Engineer: Which surface of the target does this minibinder cover?

Analyst: It lies along a strand and adjoining loops of the DsbD N-terminal domain-containing protein, a thiol:disulfide interchange protein from the Bacteroidota/Chlorobiota group. All structures and binding outcomes here are computed, not measured.

Engineer: The target is MQLLIVLLMVSFINLFPGNDKPKPVENKHVTFKASIVETSLKAGMTGTLQLTLTPTKGIHINLDPPMNVIMDSSASIGNVEKLTIPKNEKTGYLDASKPVTLKFKLAANVKPGKLNLKGTFTYFYCSDAEGWCNRFKQPIDVTVTVSK

The starting binder is MDIFEKTEFDEENKIFRLKTKRAYSISEVEKEVEKYLKENGYKLGDDGIMYLDMKERIYTYAIK

Modelled complex:
């Protein structure tokens, strides 16, 4: 009997956490997918990274503040261009039916094989019905196939 | 233009919160916040705004 009461008290303590939890790597409100348009690329060539955000019903992606992508520095990447961001002209929000795109240039000396590209996609998403906006920092982790 | 109804510095967590007098765009608020922070010896944190409560018009910024 007393052991059961102690276990229940411990359970109640755990049910009311006021502490900092590890932040999840995924956004419960916005699904993310990253892909490379090209099946393979040669050294020195330009590839296209597609970043797709799929918000749940009632969620939109703001373009104020502007979204941002920072790719981790790598000897395999020579140049990264500005984001191409599809805007819904009626709302001024992201047109989430289309990917955000980023062109990048492979270094001229990159070796053939699988190349991992990492970065961070930062965006601001809102629920008008619930009355909040929040920032999310989405990890990017994609593989490019480098051909001879 | 004075947009601030209420301000709060949370030095321990390096957060600045403000309530605005009325609705403004996020860009309008950030411009005024950056100016206010500089006058008080701070800078905006790397990612700008962290959170917005639209009902209360409360903006949360990381600062450094």
């Amino acid at each position: 009997m007393q052991l059961l009461i102690v276990l229940l008290m411990v359970s109640f303590i755990n049910l009311f956490p006021g502490n900092d939890k590890p932040k999840p790597v995924e956004n419960k409100h916005v699904t993310f997918k990253a892909s490379i348009v090209e099946t393979s690329l040669k050294a020195g060539m330009t590839g296209t990274l597609q970043l797709t955000l799929t918000p749940t019903k009632g969620i939109h992606i703001n373009l104020d503040p502007p979204m941002n992508v920072i790719m981790d520095s790598s000897a395999s990447i020579g140049n990264v261009e500005k984001l191409t961001i599809p805007k819904n002209e009626k709302t001024g929000y992201l047109d989430a039916s289309k990917p955000v795109t980023l062109k990048f240039k492979l270094a001229a000396n990159v070796k053939p094989g699988k190349l991992n590209l990492k970065g961070t996609f930062t965006y601001f998403y809102c629920s008008d019905a619930e009355g909040w906006c929040n920032r999310f920092k989405q990890p990017i982790d994609v593989t490019v196939t480098v051909s001879k | 233009m004075d947009i601030f109804e209420k301000t709060e510095f949370d030095e321990e967590n390096k957060i600045f919160r403000l309530k605005t007098k009325r609705a403004y765009s996020i860009s309008e608020v950030e411009k005024e916040v950056e100016k206010y922070l500089k006058e008080n010896g701070y800078k905006l944190g790397d990612d700008g705004i962290m959170y917005l409560d639209m009902k209360e018009r409360i903006y949360t910024y990381a600062i450094k």

How do they meet?

Analyst: The binder's third strand and following loop make backbone hydrogen bonds with target Gly131, Cys133 and Arg135. Its first helix sits against target Asp64, Pro65 and Phe124. Each design is compared with the baseline, the best so far.

Engineer: Take I49A/L52S/K55Y. On the binder, Ile49 touches target Pro65 and Phe124, Leu52 pairs with Cys133, and Lys55 touches Gly131.

Analyst: Predicted binding is much weaker, with no reliable placement. Shrinking two hydrophobic side chains may cost packing, but the mutations can't be separated.

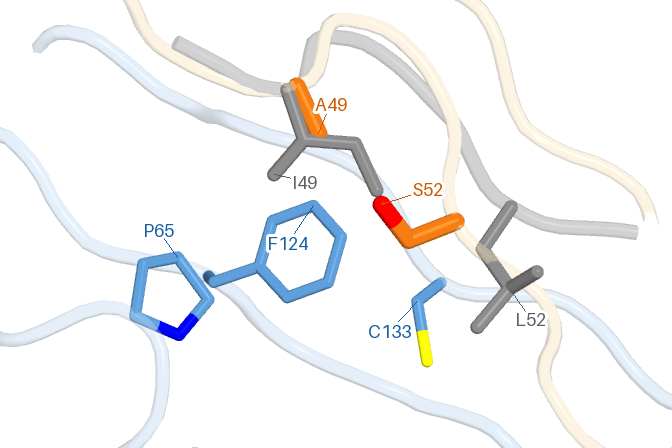
L52S/I49A overlaid on the baseline pose near Pro65, Phe124 and Cys133, with old side chains gray, new ones orange and target residues blue. Here and below, any dashes link polar atoms that lie close in one sampled model; the text goes by what most predictions agree on, which may be fewer bonds.

Engineer: What about I26S/S27Y/M54L? Binder Ile26 contacts target Asp64, Pro65 and Phe124, Ser27 hydrogen-bonds to Asp64, and Met54 lies against Gly131, Trp132 and Cys133.

Analyst: It scores far below the baseline, and its position is uncertain. Disturbing both the helix and the loop may remove too much support.

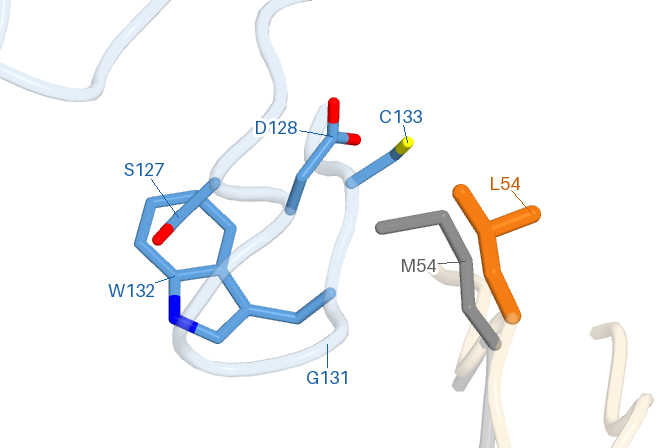
M54L overlaid near target Gly131, Trp132 and Cys133.

Engineer: I26K/Y51I/L52I changes binder Ile26 and Leu52 again, plus Tyr51, which rests on target Trp132, Cys133 and Asn134.

Analyst: This design ranks far lower, without a dependable pose. Charge beside hydrophobic residues or the lost aromatic ring could contribute.

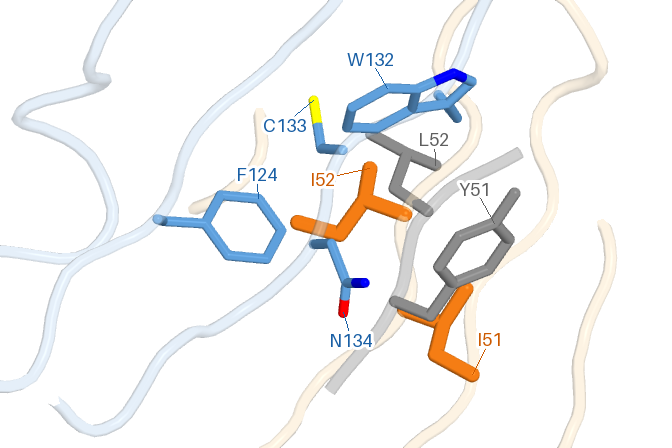
Y51I/L52I overlaid near target Trp132, Cys133 and Asn134.

Engineer: And S27G/Y51L/L52V, changing the same strand pair and the serine that bonds to target Asp64?

Analyst: It is much less likely to bind, by the model, which cannot place it. Glycine lacks the hydroxyl and tends to destabilize helices, though the strand mutations may matter too.

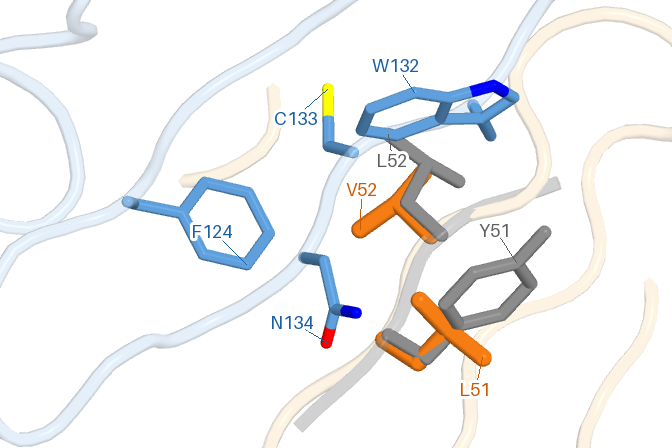
Y51L/L52V overlaid near target Trp132, Cys133 and Asn134.

Engineer: In D47L/M50Y/K55Y, binder Asp47 has salt bridges to target Arg135 and Lys137, Met50 pairs with Arg135, and Lys55 meets Gly131.

Analyst: The combination is predicted to impair binding severely, and no clear pose emerges. Leucine can't form salt bridges, which is one possible cause.

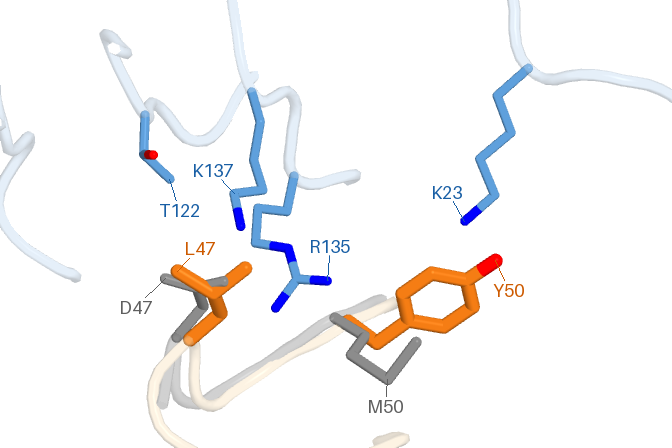
M50Y/D47L overlaid near target Arg135 and Lys137.

Engineer: What does L52G do alone? That leucine both packs against target Cys133 and hydrogen-bonds to its backbone.

Analyst: It ranks far lower, with no settled pose. Glycine could keep the backbone bonding, so side-chain packing or strand stability probably matters.

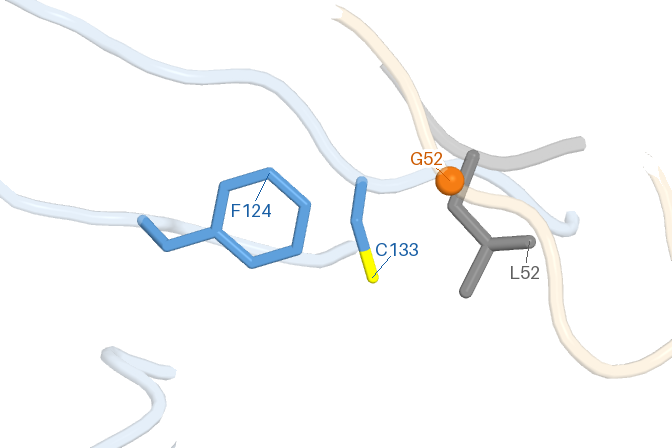
L52G overlaid near target Phe124 and Cys133.

Engineer: And I26W, where the helix meets target Asp64, Pro65 and Phe124?

Analyst: Predicted binding is weaker, and the placement is unreliable. The large ring may not fit there.

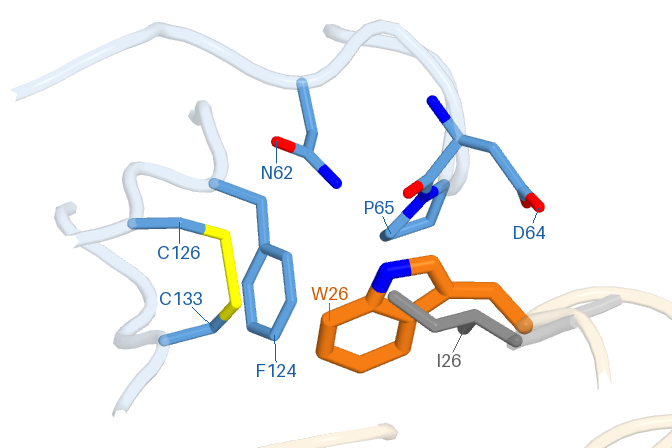
I26W overlaid near target Asp64, Pro65 and Phe124.

Engineer: D47S/L52I/D53E changes the salt-bridging aspartate, the leucine on target Cys133, and binder Asp53, which grazes Gly131.

Analyst: It scores far below the baseline and isn't placed convincingly. Lost charge pairing or altered branching at position 52 could be responsible.

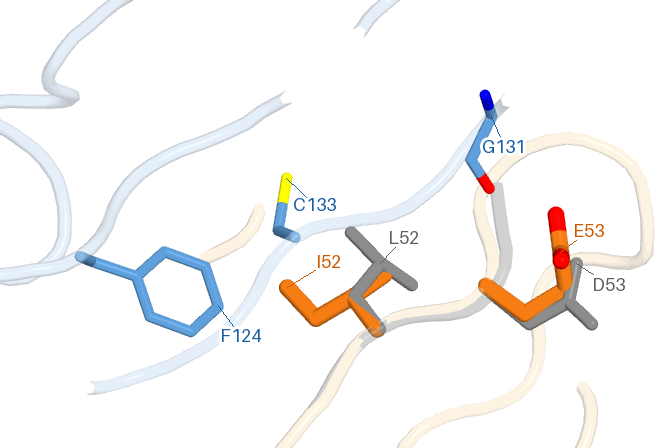
L52I/D53E overlaid near target Phe124, Gly131 and Cys133.

Engineer: How about S25G/I26N/I49K? Binder Ser25 only brushes target Asp64, while both isoleucines touch Pro65 and Phe124.

Analyst: The model finds it much less likely to bind and offers no trustworthy pose. That hydrophobic patch may be left poorly covered.

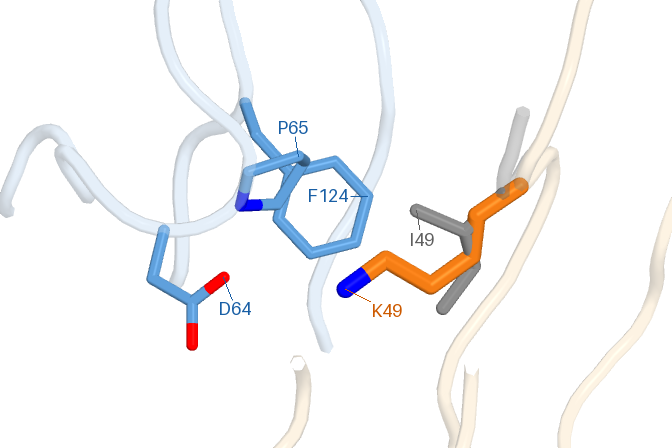
I49K overlaid near target Asp64, Pro65 and Phe124.

Engineer: Consider I49E/M50W/K55Y. Binder Ile49 sits on target Pro65 and Phe124, Met50 on Arg135, and Lys55 on Gly131.

Analyst: Predicted binding is much stronger, and this becomes the baseline. Trp50 spreads across target Phe124, Cys133, Asn134 and Arg135. Tyr55 hydrogen-bonds to the Ala129 backbone and lies against Glu130 and Gly131, while Glu49 just skims Arg135.

Binder Ile26 leaves Phe124, and Asp47 loses its Arg135 salt bridge, but the backbones of Ile26, Asp46 and Gly48 gain bonds to target Asp64, Lys137 and Arg135, respectively. Tryptophan may take over covering the hydrophobic patch, though this design alone can't assign credit.

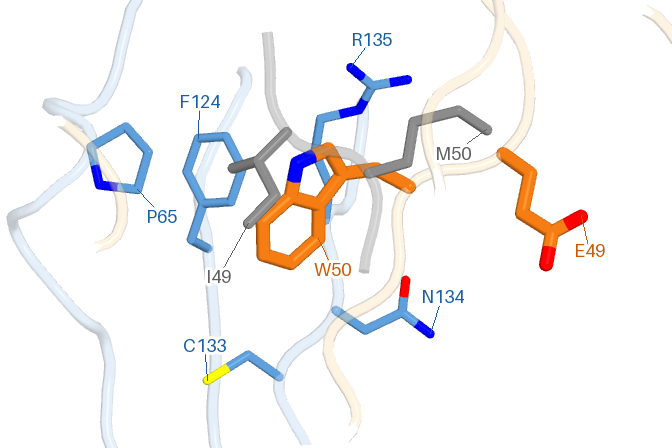
M50W/I49E beside target Pro65, Phe124, Cys133, Asn134 and Arg135.

Engineer: What if W50M reverts just the residue spanning target Phe124 and Cys133 through Arg135?

Analyst: It ranks far lower. Met50 touches Phe124, Asn134 and Arg135 but misses Cys133. Binder Ile26 picks up Cys133 and Glu30 forms a salt bridge with Arg135, while the helix loses its backbone bonds to Asp64. Tryptophan therefore matters here, probably because its broad ring seats the binder.

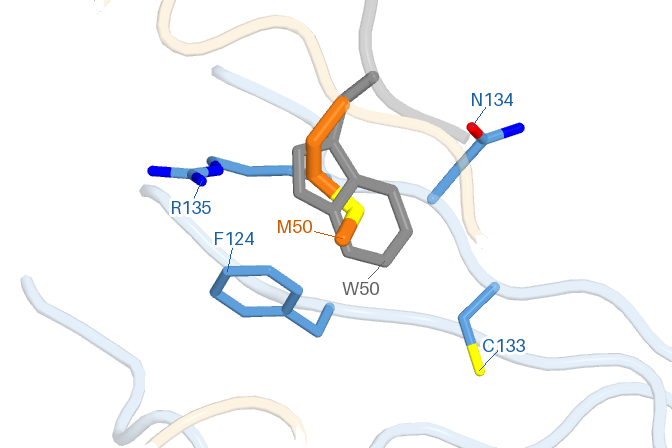
W50M near target Phe124, Cys133 and Arg135, with the old binder laid onto the new pose.

Engineer: W50S/M54S/Y55M replaces that tryptophan, the methionine along target Gly131 through Cys133, and the tyrosine bonded to Ala129.

Analyst: Predicted binding is far weaker, with no credible pose. Small serines presumably can't replace that much packing.

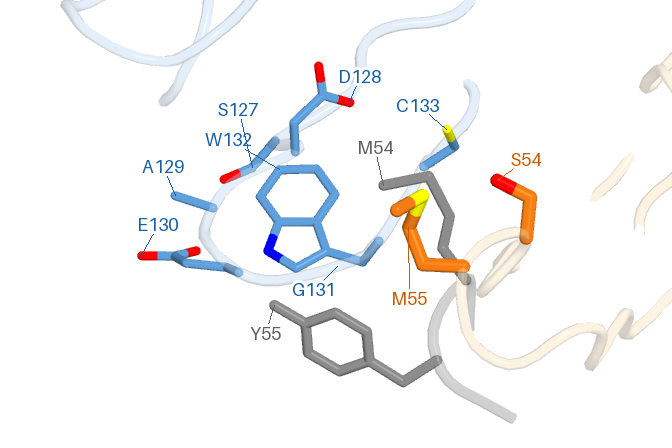
M54S/Y55M overlaid near target Ala129 through Cys133.

Engineer: And S25Q, at the loop residue that hardly reaches target Asp64?

Analyst: It is predicted to improve binding and becomes the baseline, keeping I49E/M50W/K55Y. Gln25 also only grazes Asp64, so its contacts don't explain the gain.

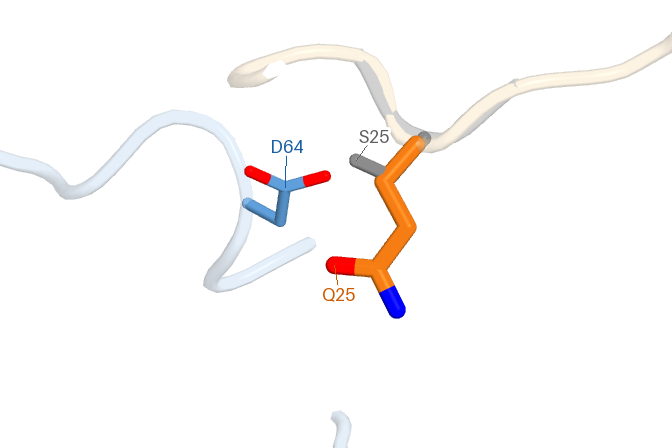
S25Q beside target Asp64.

Engineer: Take D47E/M54Y/Y55F. Binder Asp47 now only skims target Arg135 and Lys137, Met54 covers Gly131 through Cys133, and Tyr55 bonds to the backbones of Asp128 and Ala129.

Analyst: It scores far below the baseline, with its placement unresolved. Phenylalanine lacks tyrosine's hydroxyl, and a ring at 54 may crowd the loop, but neither is isolated.

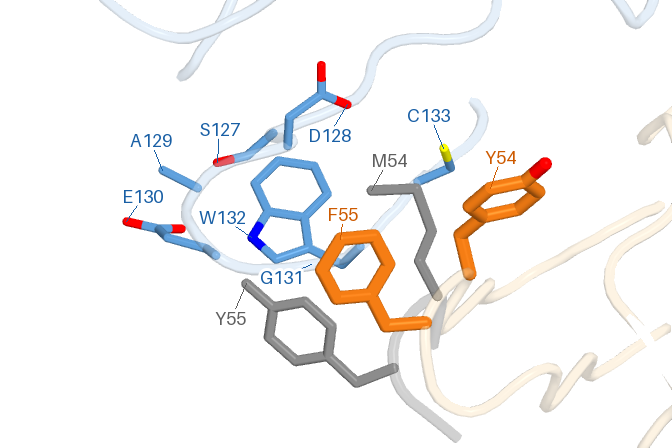
M54Y/Y55F overlaid near target Asp128 through Cys133.

Engineer: L52F/M54L/Y55P changes those same two loop residues and the leucine paired with target Cys133.

Analyst: It ranks much lower. Phe52 keeps the pairing and reaches target Pro65 and Phe124, but Trp50 loses Cys133 and Asn134. Leu54 retains only its backbone bond to Gly131, and Pro55 merely touches that glycine. New backbone bonds to Arg135 apparently don't compensate.

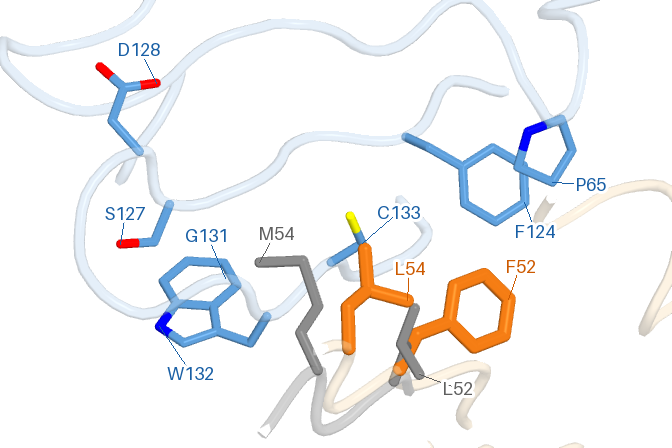
L52F/M54L near target Pro65, Phe124 and Gly131 through Cys133.

Engineer: What about L52M alone, at that Cys133 contact?

Analyst: Predicted binding is much weaker. Met52 keeps both the backbone bond and the packing, while binder Met54 shifts from target Cys133 to Cys126. These contacts hardly explain so large a drop, though leucine's shape may fit better.

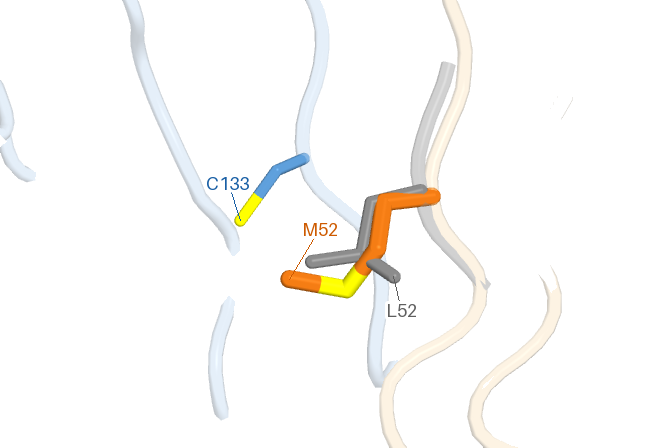
L52M beside target Cys133.

Engineer: And M54K, replacing the methionine against target Gly131, Trp132 and Cys133?

Analyst: It is far less likely to bind, by the model, and has no reliable pose. Lysine is similarly long, but its charged tip probably suits this largely nonpolar spot poorly.

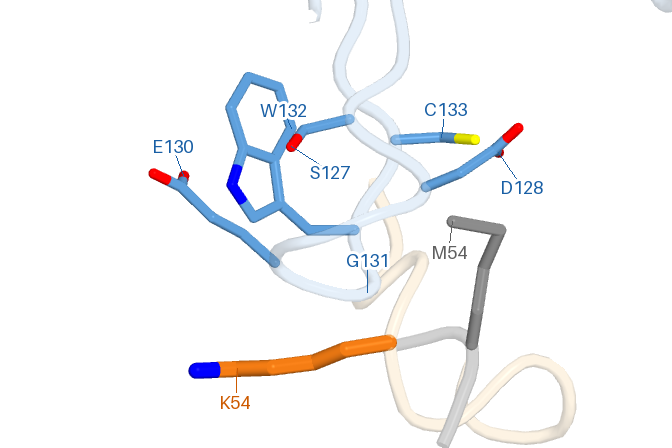
M54K overlaid near target Gly131, Trp132 and Cys133.

Engineer: W50M/M54K/Y55P combines that mutation with changes to Trp50, which now also touches target Pro65, and Tyr55, on the Asp128 loop.

Analyst: It scores far below the baseline, and the pose shifts. Met50 misses target Pro65 and Cys133, Lys54 misses Trp132, and Pro55 touches only Gly131. The helix gains other contacts, but these seemingly can't offset the losses.

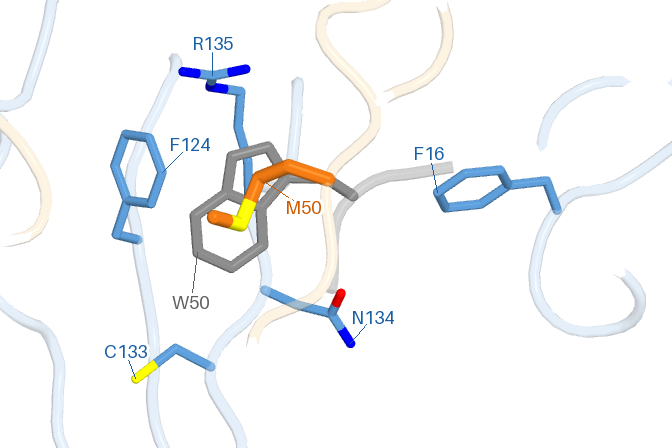
W50M near target Phe124, Cys133 and Arg135, with the old binder superposed on the new pose.

Engineer: What does Y55P do by itself? The tyrosine bonds to target Asp128 and Ala129 and rests on Glu130 and Gly131.

Analyst: It is predicted to impair binding greatly. Proline keeps only the Gly131 contact, and binder Ile26 loses its packing against Asp64. Proline cannot donate hydrogen bonds and restricts the backbone, either of which could loosen this loop.

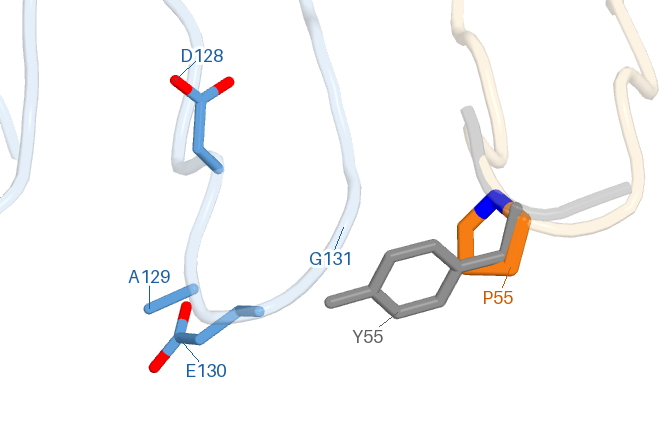
Y55P beside target Asp128 through Gly131.

Engineer: Which design is best overall?

Analyst: The one carrying S25Q/I49E/M50W/K55Y, which ranks far above the start and has a confidently predicted interface: MDIFEKTEFDEENKIFRLKTKRAYQISEVEKEVEKYLKENGYKLGDDGEWYLDMYERIYTYAIK

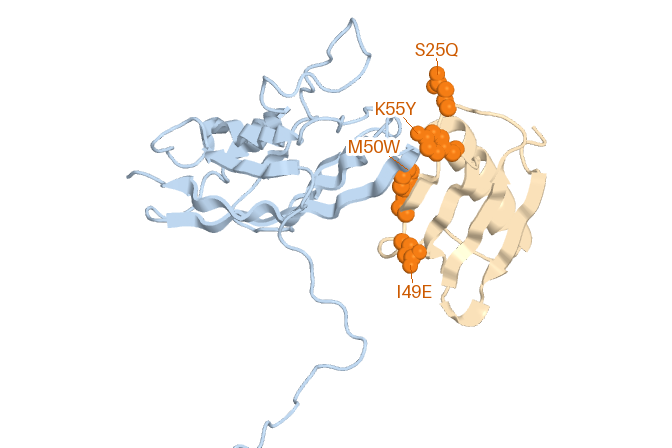
The final complex, with the target pale blue, the binder pale orange and side chains that differ from the start as orange spheres.

Engineer: So what does this target want from a binder?

Analyst: The predictions favor backbone pairing with target Gly131 and Cys133, supported by well-fitting side chains. On the binder, that means a broad tryptophan at 50 over Pro65, Phe124 and Cys133 through Arg135, leucine at 52, uncharged methionine at 54, and tyrosine at 55 bonding to the backbone of Asp128 and Ala129.

Binder Ile26 and Ser27 hold the helix at target Asp64, and Tyr51 rests on Trp132, though 27 and 51 change only in combinations. The backbones of Asp46 and Gly48 meet target Lys137 and Arg135. Glutamine is favored at 25, for unclear reasons.

The predictions argue against tryptophan at 26, methionine at 50, glycine or methionine at 52, lysine at 54 and proline at 55. Even a replacement that keeps the same contacts can rank far lower.